A nanobody against a YbaK-family domain

The starting design was a nanobody set against a YbaK/aminoacyl-tRNA synthetase-associated domain-containing protein from Hyphomicrobiales. It met the target's strands and neighbouring loops mainly through its third complementarity-determining region (CDR3), supported by CDR1, CDR2 and the framework. No binder described here was made or assayed, and all structures and binding effects are computed predictions.

Target sequence: MPKTEADLMAFLAELGIAVSTIRHPPLYTVADSQALRGEIAGGHTKNLFLKDKKDNFFLVTVGEDAVVDLKQIHQLIGAASRVSFGKPEMLMELLGVTPGAVTVFGIVNDRENRVKLVLDKDLMDHSVINAHPLTNEATTSIAAADLIRFVEATGHDAAILKVSA

Starting nanobody: EVQLVESGGGLVQPGGSLRLSCAASGSTFNIYYQAWYRQAPGKGRELVAGIDMEGDTDYADSVKGRFTISRDNAKNTLYLQMNSLRPEDTAVYYCAFYKYSPYPRGYFEYWGQGTLVTVSS

Folding the sequences together gives this model.
Amino acid sequence: MPKTEADLMAFLAELGIAVSTIRHPPLYTVADSQALRGEIAGGHTKNLFLKDKKDNFFLVTVGEDAVVDLKQIHQLIGAASRVSFGKPEMLMELLGVTPGAVTVFGIVNDRENRVKLVLDKDLMDHSVINAHPLTNEATTSIAAADLIRFVEATGHDAAILKVSA
Amino acid sequence: EVQLVESGGGLVQPGGSLRLSCAASGSTFNIYYQAWYRQAPGKGRELVAGIDMEGDTDYADSVKGRFTISRDNAKNTLYLQMNSLRPEDTAVYYCAFYKYSPYPRGYFEYWGQGTLVTVSS
């Protein structure tokens, strides 16, 4: 069973990580996100679930407005080939989310460490990071340092790389 | 917005063949995965076949060797050729297109209304 939002919050609490969470309607468009962004401080995220031809999987978390060159990103993140988007079935299997709810917090579901997490350098220059807590109907604010603690507690290394233009 | 319309379902005898079509209209740029799913009465929806941007295909074990997914990009149409049909293939078949748009940023999934396939003597 994939972890729920409640499971994520319990995991964070066990680590002593304080977060704040705001409820909202599902955010499907830039206009929806921009309205919310004006009310919540910090770096807002978008996520790309990518794979290479050898079925190495990557979750690349960048700022909401970041530009990512998908034709060149494989060289930056150490993929074995050019990347493509991971299939919805693999997204659910590895990160426990549907395409509409992809989030850095999904790494909590990757119990076998099959996904390499990449955090964009420009995103991590923010002191607070905003991401969906395994649902697209809420946004959770977490200190950047605490996000790293969370990632390490899941058994992953958070590679901080300049992947945005 | 992408709109999907399936066609080609119907009643067929065991061992027969059908070809399903999924015609897409609207903004079809940045589609990264296209798939056929099916749902038998009282069961969950399951993947039947998928095809990605590079043309790589995958199949459920239950249909390998009997079903073939293909597409015609000029017609914006996804196909499922179903051969050697069995009663257990009876289901409503749905096509799905998965899109990633960096502007206005997001993952989108689009579904057709479904087409019924009945395999019965």

Residues are numbered sequentially along each chain, without an antibody scheme. The binder's Tyr32, Tyr100 and Tyr107 gathered around target Phe85, while its Tyr33 and Tyr98 lay against target Pro88. Binder Glu54, Asp58 and Arg105 formed salt bridges with target Lys53, Lys87 and Glu64, respectively, and framework Tyr37 and Leu47 met target Glu89. Each variant was compared with the parent sequence, meaning the best design up to that point.

The first variant changed tyrosine 33 to leucine in CDR1 and aspartate 56 to histidine in CDR2. Tyr33 had rested on target Lys87 and Pro88, whereas Asp56 had no stable partner. The mutations rendered the binder much less sticky in the prediction, and no reliable bound arrangement emerged. Aromatic rings stack well on proline, which leucine may have failed to reproduce, although the histidine could also have contributed.

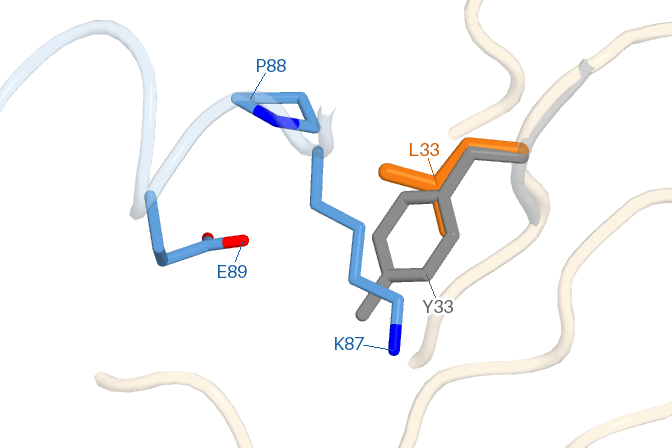
Tyrosine 33 to leucine, overlaid on the parent's pose near target Lys87, Pro88 and Glu89, with the old side chain gray, the new one orange and target residues blue. Here and below, any dashes link polar atoms that lie close in one sampled model; only those that persist from model to model count as bonds in the text.

Tyrosine 32 to methionine was next paired with glutamate 54 to aspartate, altering a contact with target Phe85 and the salt bridge to target Lys53. The predicted effect was far weaker binding. The binder could not be placed with confidence. Aspartate kept the negative charge, so the loss of ring-to-ring packing seemed the more plausible cause.

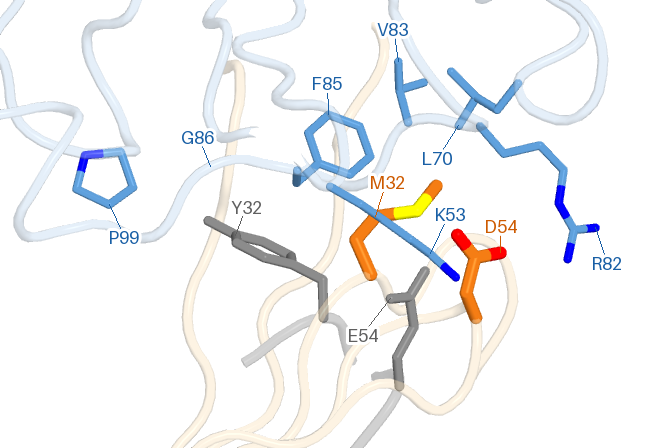
Tyrosine 32 to methionine and glutamate 54 to aspartate, with target Lys53, Phe85 and Pro99.

Another variant combined methionine 53 to glutamate in CDR2 with proline 104 to tyrosine in CDR3. Met53 had made no lasting contact, and Pro104 had lain against target Val30. These mutations produced tighter predicted binding, and the variant became the parent sequence. Tyr104 still covered Val30, Glu53 grazed target Ser84, and binder Asp58 now packed along target Lys87. An acid may have suited this lysine-rich region, but the modest contact changes did not clearly explain the gain.

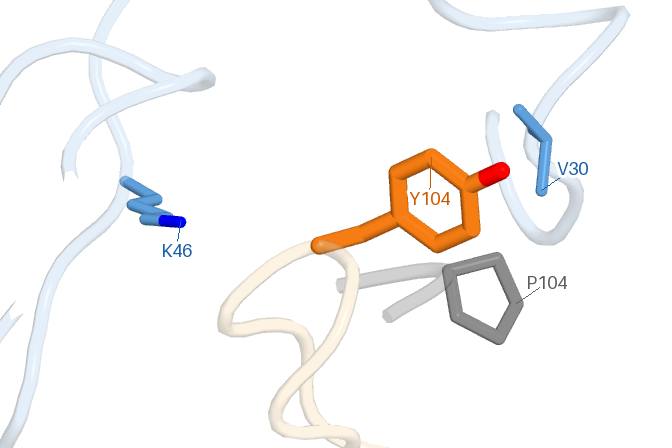
Proline 104 to tyrosine, with target Val30 and Lys46.

Tyrosine 32 to leucine and tyrosine 98 to valine replaced the rings lying on target Phe85 and on target Pro88 and Pro99, respectively. Compared with the parent sequence, they gave much looser modelled binding, with no dependable complex. Both replacements were hydrophobic, suggesting that one or both sites also needed the reach or flat face of a ring.

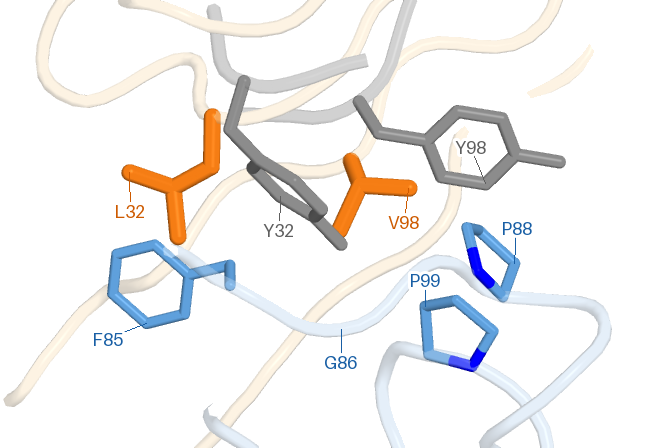
Tyrosine 98 to valine and tyrosine 32 to leucine, with target Phe85, Pro88 and Pro99.

Tyrosine 32 to glutamate was then combined with tyrosine 107 to serine. Tyr32 had contacted target Phe85, while Tyr107 had lain among target Leu48, Phe85, Pro99 and Val102 and hydrogen-bonded to the backbone of Phe49. Predicted binding deteriorated sharply, leaving the binder's position uncertain. A charge beside Phe85 and a small polar residue in a hydrophobic hollow would both be expected to cover this surface poorly.

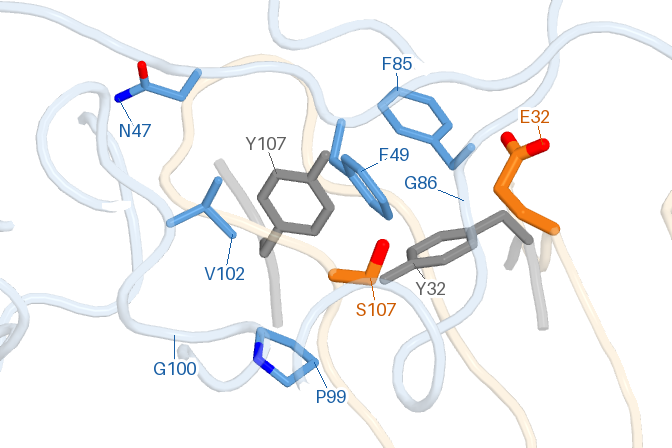
Tyrosine 107 to serine and tyrosine 32 to glutamate, with target Phe49, Phe85, Pro99 and Val102.

Three CDR3 mutations followed: tyrosine 100 to arginine, tyrosine 104 to phenylalanine and tyrosine 107 to threonine. Tyr100 had covered target Leu48 and Phe85, Tyr104 had touched Val30, and Tyr107 had occupied its hollow. Relative to the parent sequence, the computed interaction was far weaker, and no convincing complex formed. Arginine brought charge to a nonpolar patch and threonine was probably too short to reach the target backbone, making these likelier causes than the conservative change at 104.

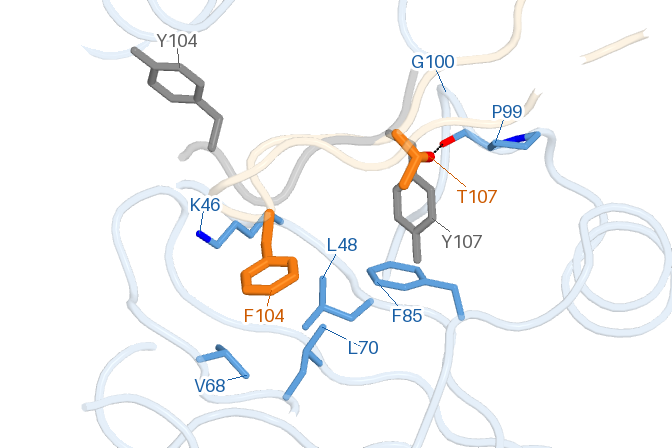
Tyrosine 107 to threonine and tyrosine 104 to phenylalanine, with target Lys46, Leu48, Phe85 and Pro99.

The next variant carried glutamate 54 to aspartate, proline 102 to phenylalanine and arginine 105 to proline. In the parent sequence, Glu54 and Arg105 only brushed target Lys53 and Lys46, respectively, and Pro102 had no consistent contact. The mutations made the binder stickier in the model, and all three were carried forward. Asp54 formed salt bridges with target Lys51 and Lys53, and Phe102 packed against target Leu70 and Phe85. Pro105 settled on target Val30 with a hydrogen bond between their backbones, and binder Tyr107 gained one to the backbone of target Asn47. Added hydrophobic burial, better charge pairing and a stiffer loop may each have helped. The result also pointed to Met32 as the problem in the earlier variant containing Asp54.

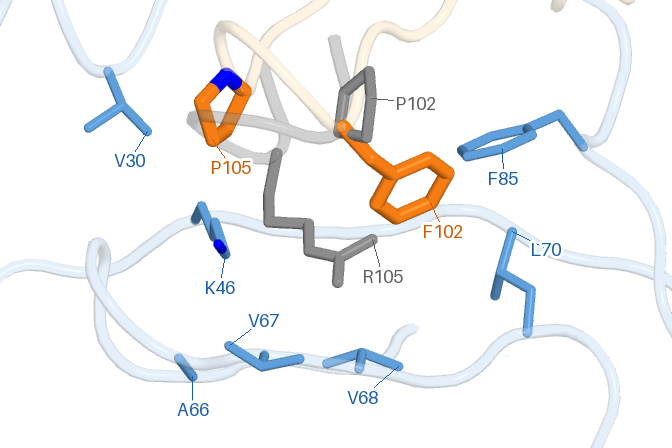
Arginine 105 to proline and proline 102 to phenylalanine, with target Val30, Lys46, Leu70 and Phe85.

Tyrosine 33 to isoleucine and tyrosine 100 to leucine altered the contacts with target Lys87 and Pro88 and with target Leu48 and Phe85. The computed effect was much weaker binding, and the model offered no trustworthy placement. Once again, branched aliphatic side chains seemed poor substitutes for broad rings.

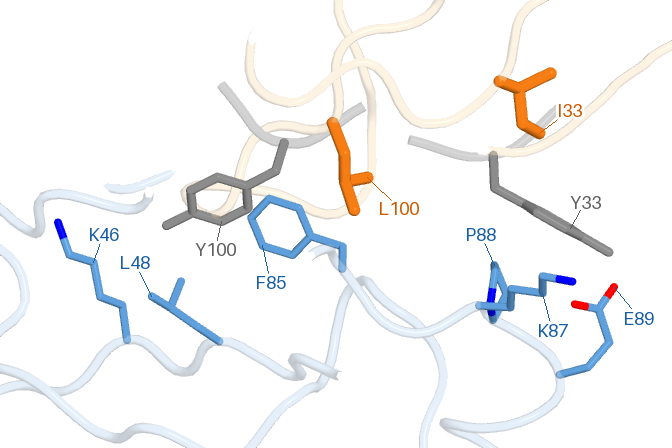
Tyrosine 100 to leucine and tyrosine 33 to isoleucine, with target Leu48, Phe85, Lys87 and Pro88.

Glutamate 53 to proline was tested with glycine 106 to isoleucine. Glu53 by then lay against target Ser84, and Gly106 lightly touched target Tyr28 and Thr29. The pair produced far weaker predicted binding, without a well-defined complex. Proline restricts the backbone and isoleucine adds bulk where glycine allows a tight turn, so either could have distorted its loop.

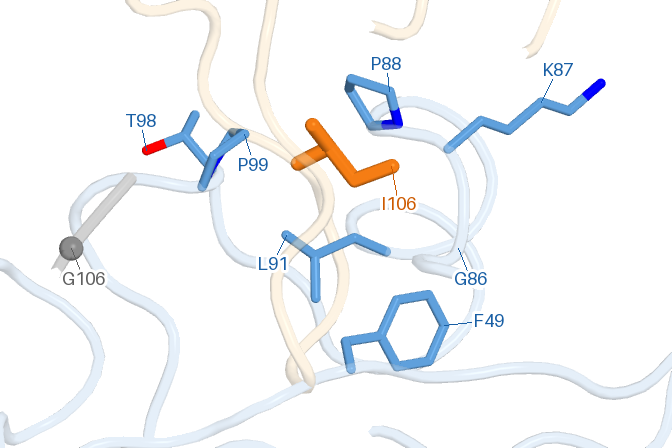
Glycine 106 to isoleucine, overlaid on the parent's pose, with target Phe49, Pro88 and Pro99.

Tyrosine 100 to asparagine, glycine 106 to tyrosine and tyrosine 107 to tryptophan came together. The original residues had met target Leu48 and Phe85, the edge of Tyr28 and Thr29, and the hollow beside Pro99, respectively. Against the parent sequence, modelled binding was much looser and the docking unresolved. Asparagine gave up hydrophobic surface, while two enlarged neighbours may have crowded the interface.

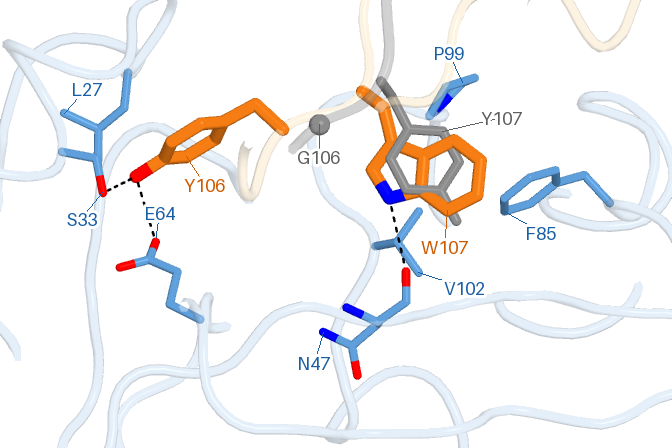
Tyrosine 107 to tryptophan and glycine 106 to tyrosine, with target Asn47, Phe85, Pro99 and Val102.

A further variant changed tyrosine 98 to leucine, tyrosine 100 to phenylalanine and phenylalanine 108 to proline. Tyr98 had spanned target Pro88 and Pro99, Tyr100 had covered Leu48 and Phe85, and Phe108 had rested on Thr29. Computed binding fell steeply, and no credible arrangement was found. The lost ring at 98 or a kink at 108 could have been responsible, so the value of the Tyr100 hydroxyl remained unknown.

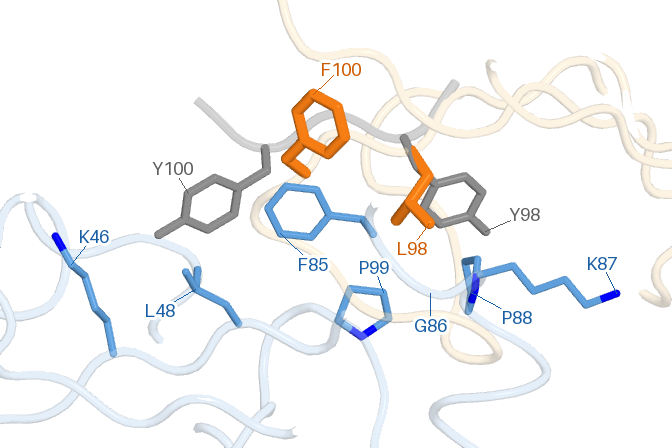
Tyrosine 100 to phenylalanine and tyrosine 98 to leucine, overlaid on the parent's pose, with target Leu48, Phe85, Pro88 and Pro99.

Aspartate 58 to arginine and tyrosine 107 to asparagine affected the salt bridge to target Lys87 and the hydrogen bonds to the backbone of target Asn47 and Phe49. The predicted interaction became far weaker than that of the parent sequence, with no settled binding mode. Arginine probably repelled the lysine, and asparagine, though able to hydrogen-bond, lacked the length and packing surface of tyrosine.

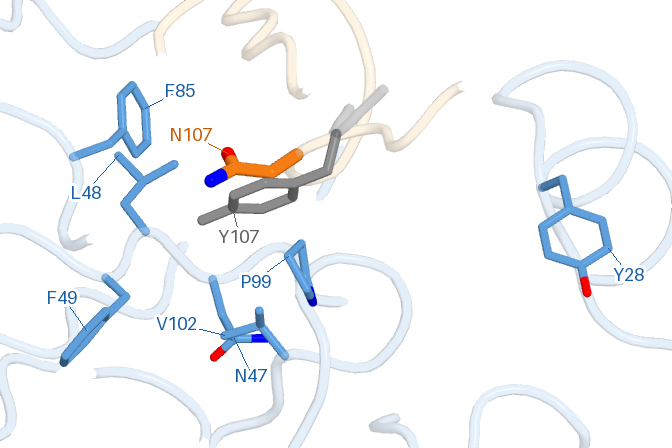
Tyrosine 107 to asparagine, with target Asn47, Phe49, Phe85 and Pro99.

Tyrosine 32 to leucine returned alongside phenylalanine 102 to methionine and phenylalanine 108 to leucine. These rings had contacted target Phe85, Leu70 with Phe85, and Thr29, respectively. The variant was predicted to be much less sticky and could not be reliably positioned. Stripping two aromatic partners from Phe85 was a plausible cause.

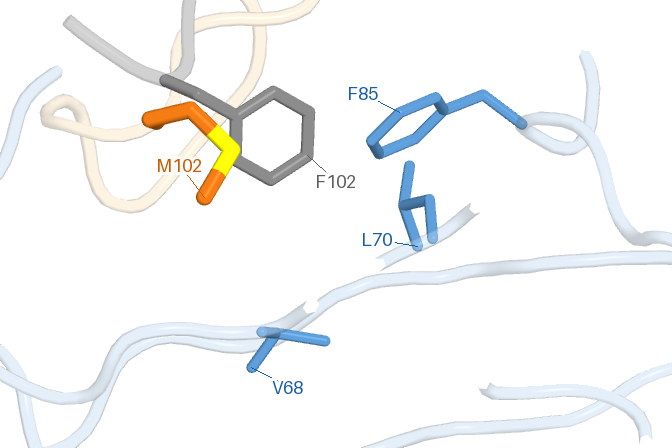
Phenylalanine 102 to methionine, overlaid on the parent's pose, with target Val68, Leu70 and Phe85.

Tyrosine 33 to phenylalanine removed a hydroxyl from the ring on target Lys87 and Pro88, while tyrosine 107 to arginine replaced the ring among target Phe85, Pro99 and Val102. The predicted consequence was far weaker binding. No clear complex resulted. Burying a charge in the hollow seemed the greater disturbance, although the two effects were not separated.

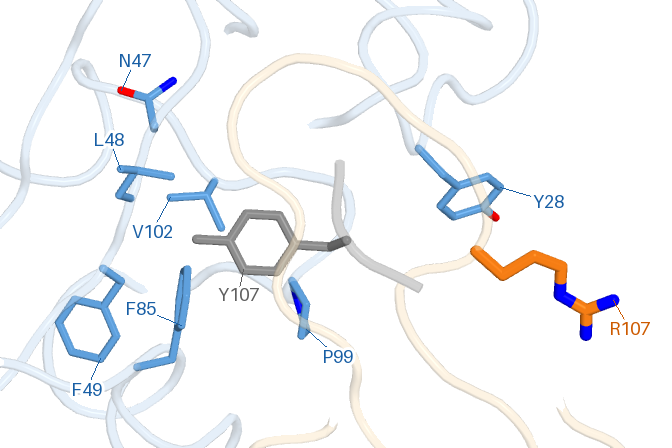
Tyrosine 107 to arginine, overlaid on the parent's pose, with target Asn47, Phe49, Phe85 and Val102.

Asparagine 30 to glycine in CDR1 was paired with tyrosine 104 to valine. Neither residue held a persistent target contact in the parent sequence. The mutations produced tighter computed binding and were both retained. Val104 packed against target Thr29 and Val30, and binder Glu53 gained a hydrogen bond to the backbone of target Phe85. The compact valine may have fitted the remodelled loop better than tyrosine. Gly30 stayed clear of the target, so any contribution from it was presumably indirect.

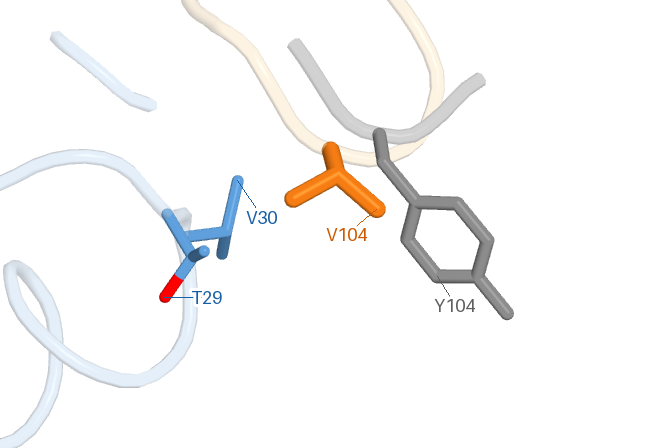
Tyrosine 104 to valine, with target Thr29 and Val30.

Glutamate 53 to threonine, phenylalanine 102 to tyrosine and proline 105 to serine were then combined. Glu53 had engaged target Ser84 and the Phe85 backbone, Phe102 had covered Leu70 and Phe85, and Pro105 had lain on Val30. Compared with the parent sequence, predicted binding was much looser. Thr53 and Tyr102 made no stable contacts, and Ser105 only skimmed target Lys46. Binder Asp54 lost its bonds to target Lys51 and Ser84, although binder Phe108 picked up target Tyr28. Added polarity at two hydrophobic contacts and a shorter side chain at 53 may have unseated both loops.

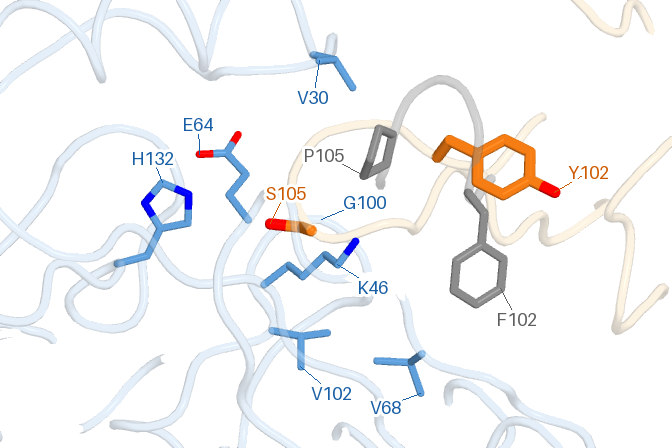
Phenylalanine 102 to tyrosine and proline 105 to serine, with target Val30, Lys46 and Val68.

Proline 105 to serine was also tried with tyrosine 107 to phenylalanine. Pro105 had rested on target Val30, and Tyr107 had hydrogen-bonded to the backbone of target Asn47 and Phe49. Modelled binding worsened greatly. Phe107 still touched target Phe85 and Pro99 but lost Val102 and both hydrogen bonds, while Ser105 made only glancing contacts with target Lys46 and the loop from Pro99 to Val102. Binder Glu53 lost its contacts, and Asp54 its salt bridge to target Lys51. The missing hydroxyl probably mattered, but serine appeared in both of these variants and may have shared the cost.

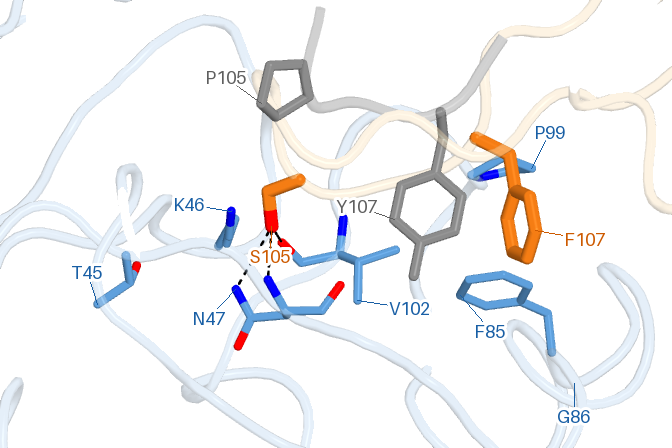
Tyrosine 107 to phenylalanine and proline 105 to serine, with target Asn47, Phe85, Pro99 and Val102.

The best design overall carried Gly30, Glu53, Asp54, Phe102, Val104 and Pro105 in place of the starting residues. It was predicted to bind far better than the starting design, with a confidently modelled interface.

Final nanobody: EVQLVESGGGLVQPGGSLRLSCAASGSTFGIYYQAWYRQAPGKGRELVAGIDEDGDTDYADSVKGRFTISRDNAKNTLYLQMNSLRPEDTAVYYCAFYKYSFYVPGYFEYWGQGTLVTVSS

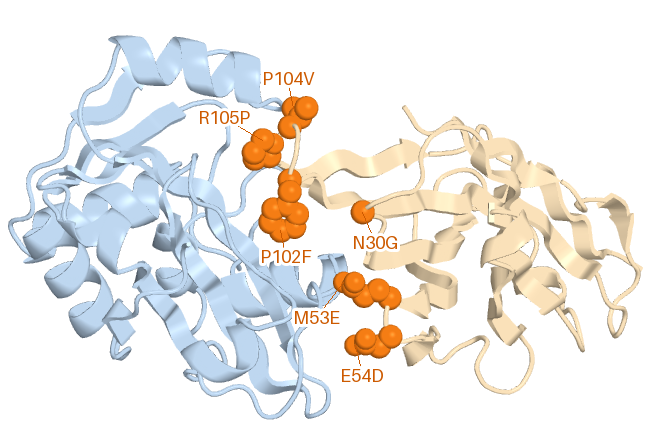
The final complex, with the target pale blue, the binder pale orange and side chains differing from the start shown as orange spheres.

Because mutations came in groups, the preferences of individual positions remained inferences. The predictions favored an aromatic core, with binder Tyr32, Tyr100, Phe102 and Tyr107 around target Phe85, and binder Tyr33 and Tyr98 on target Pro88. Tyrosine seemed especially suited to position 107, where it combined hydrophobic packing with hydrogen bonds to the target backbone.

Around this core, the predictions favored acids at binder positions 52, 54 and 58 facing target Lys51, Lys53 and Lys87, and Glu53 reaching target Ser84 and the Phe85 backbone. Compact, nonpolar Val104 and Pro105 suited the patch at target Val30, while framework Tyr37 and Leu47 remained against target Glu89. The changes to avoid, on this computed evidence, were aliphatic, small polar or charged replacements for the core rings, bulk at binder position 106, and a positive charge opposite target Lys87.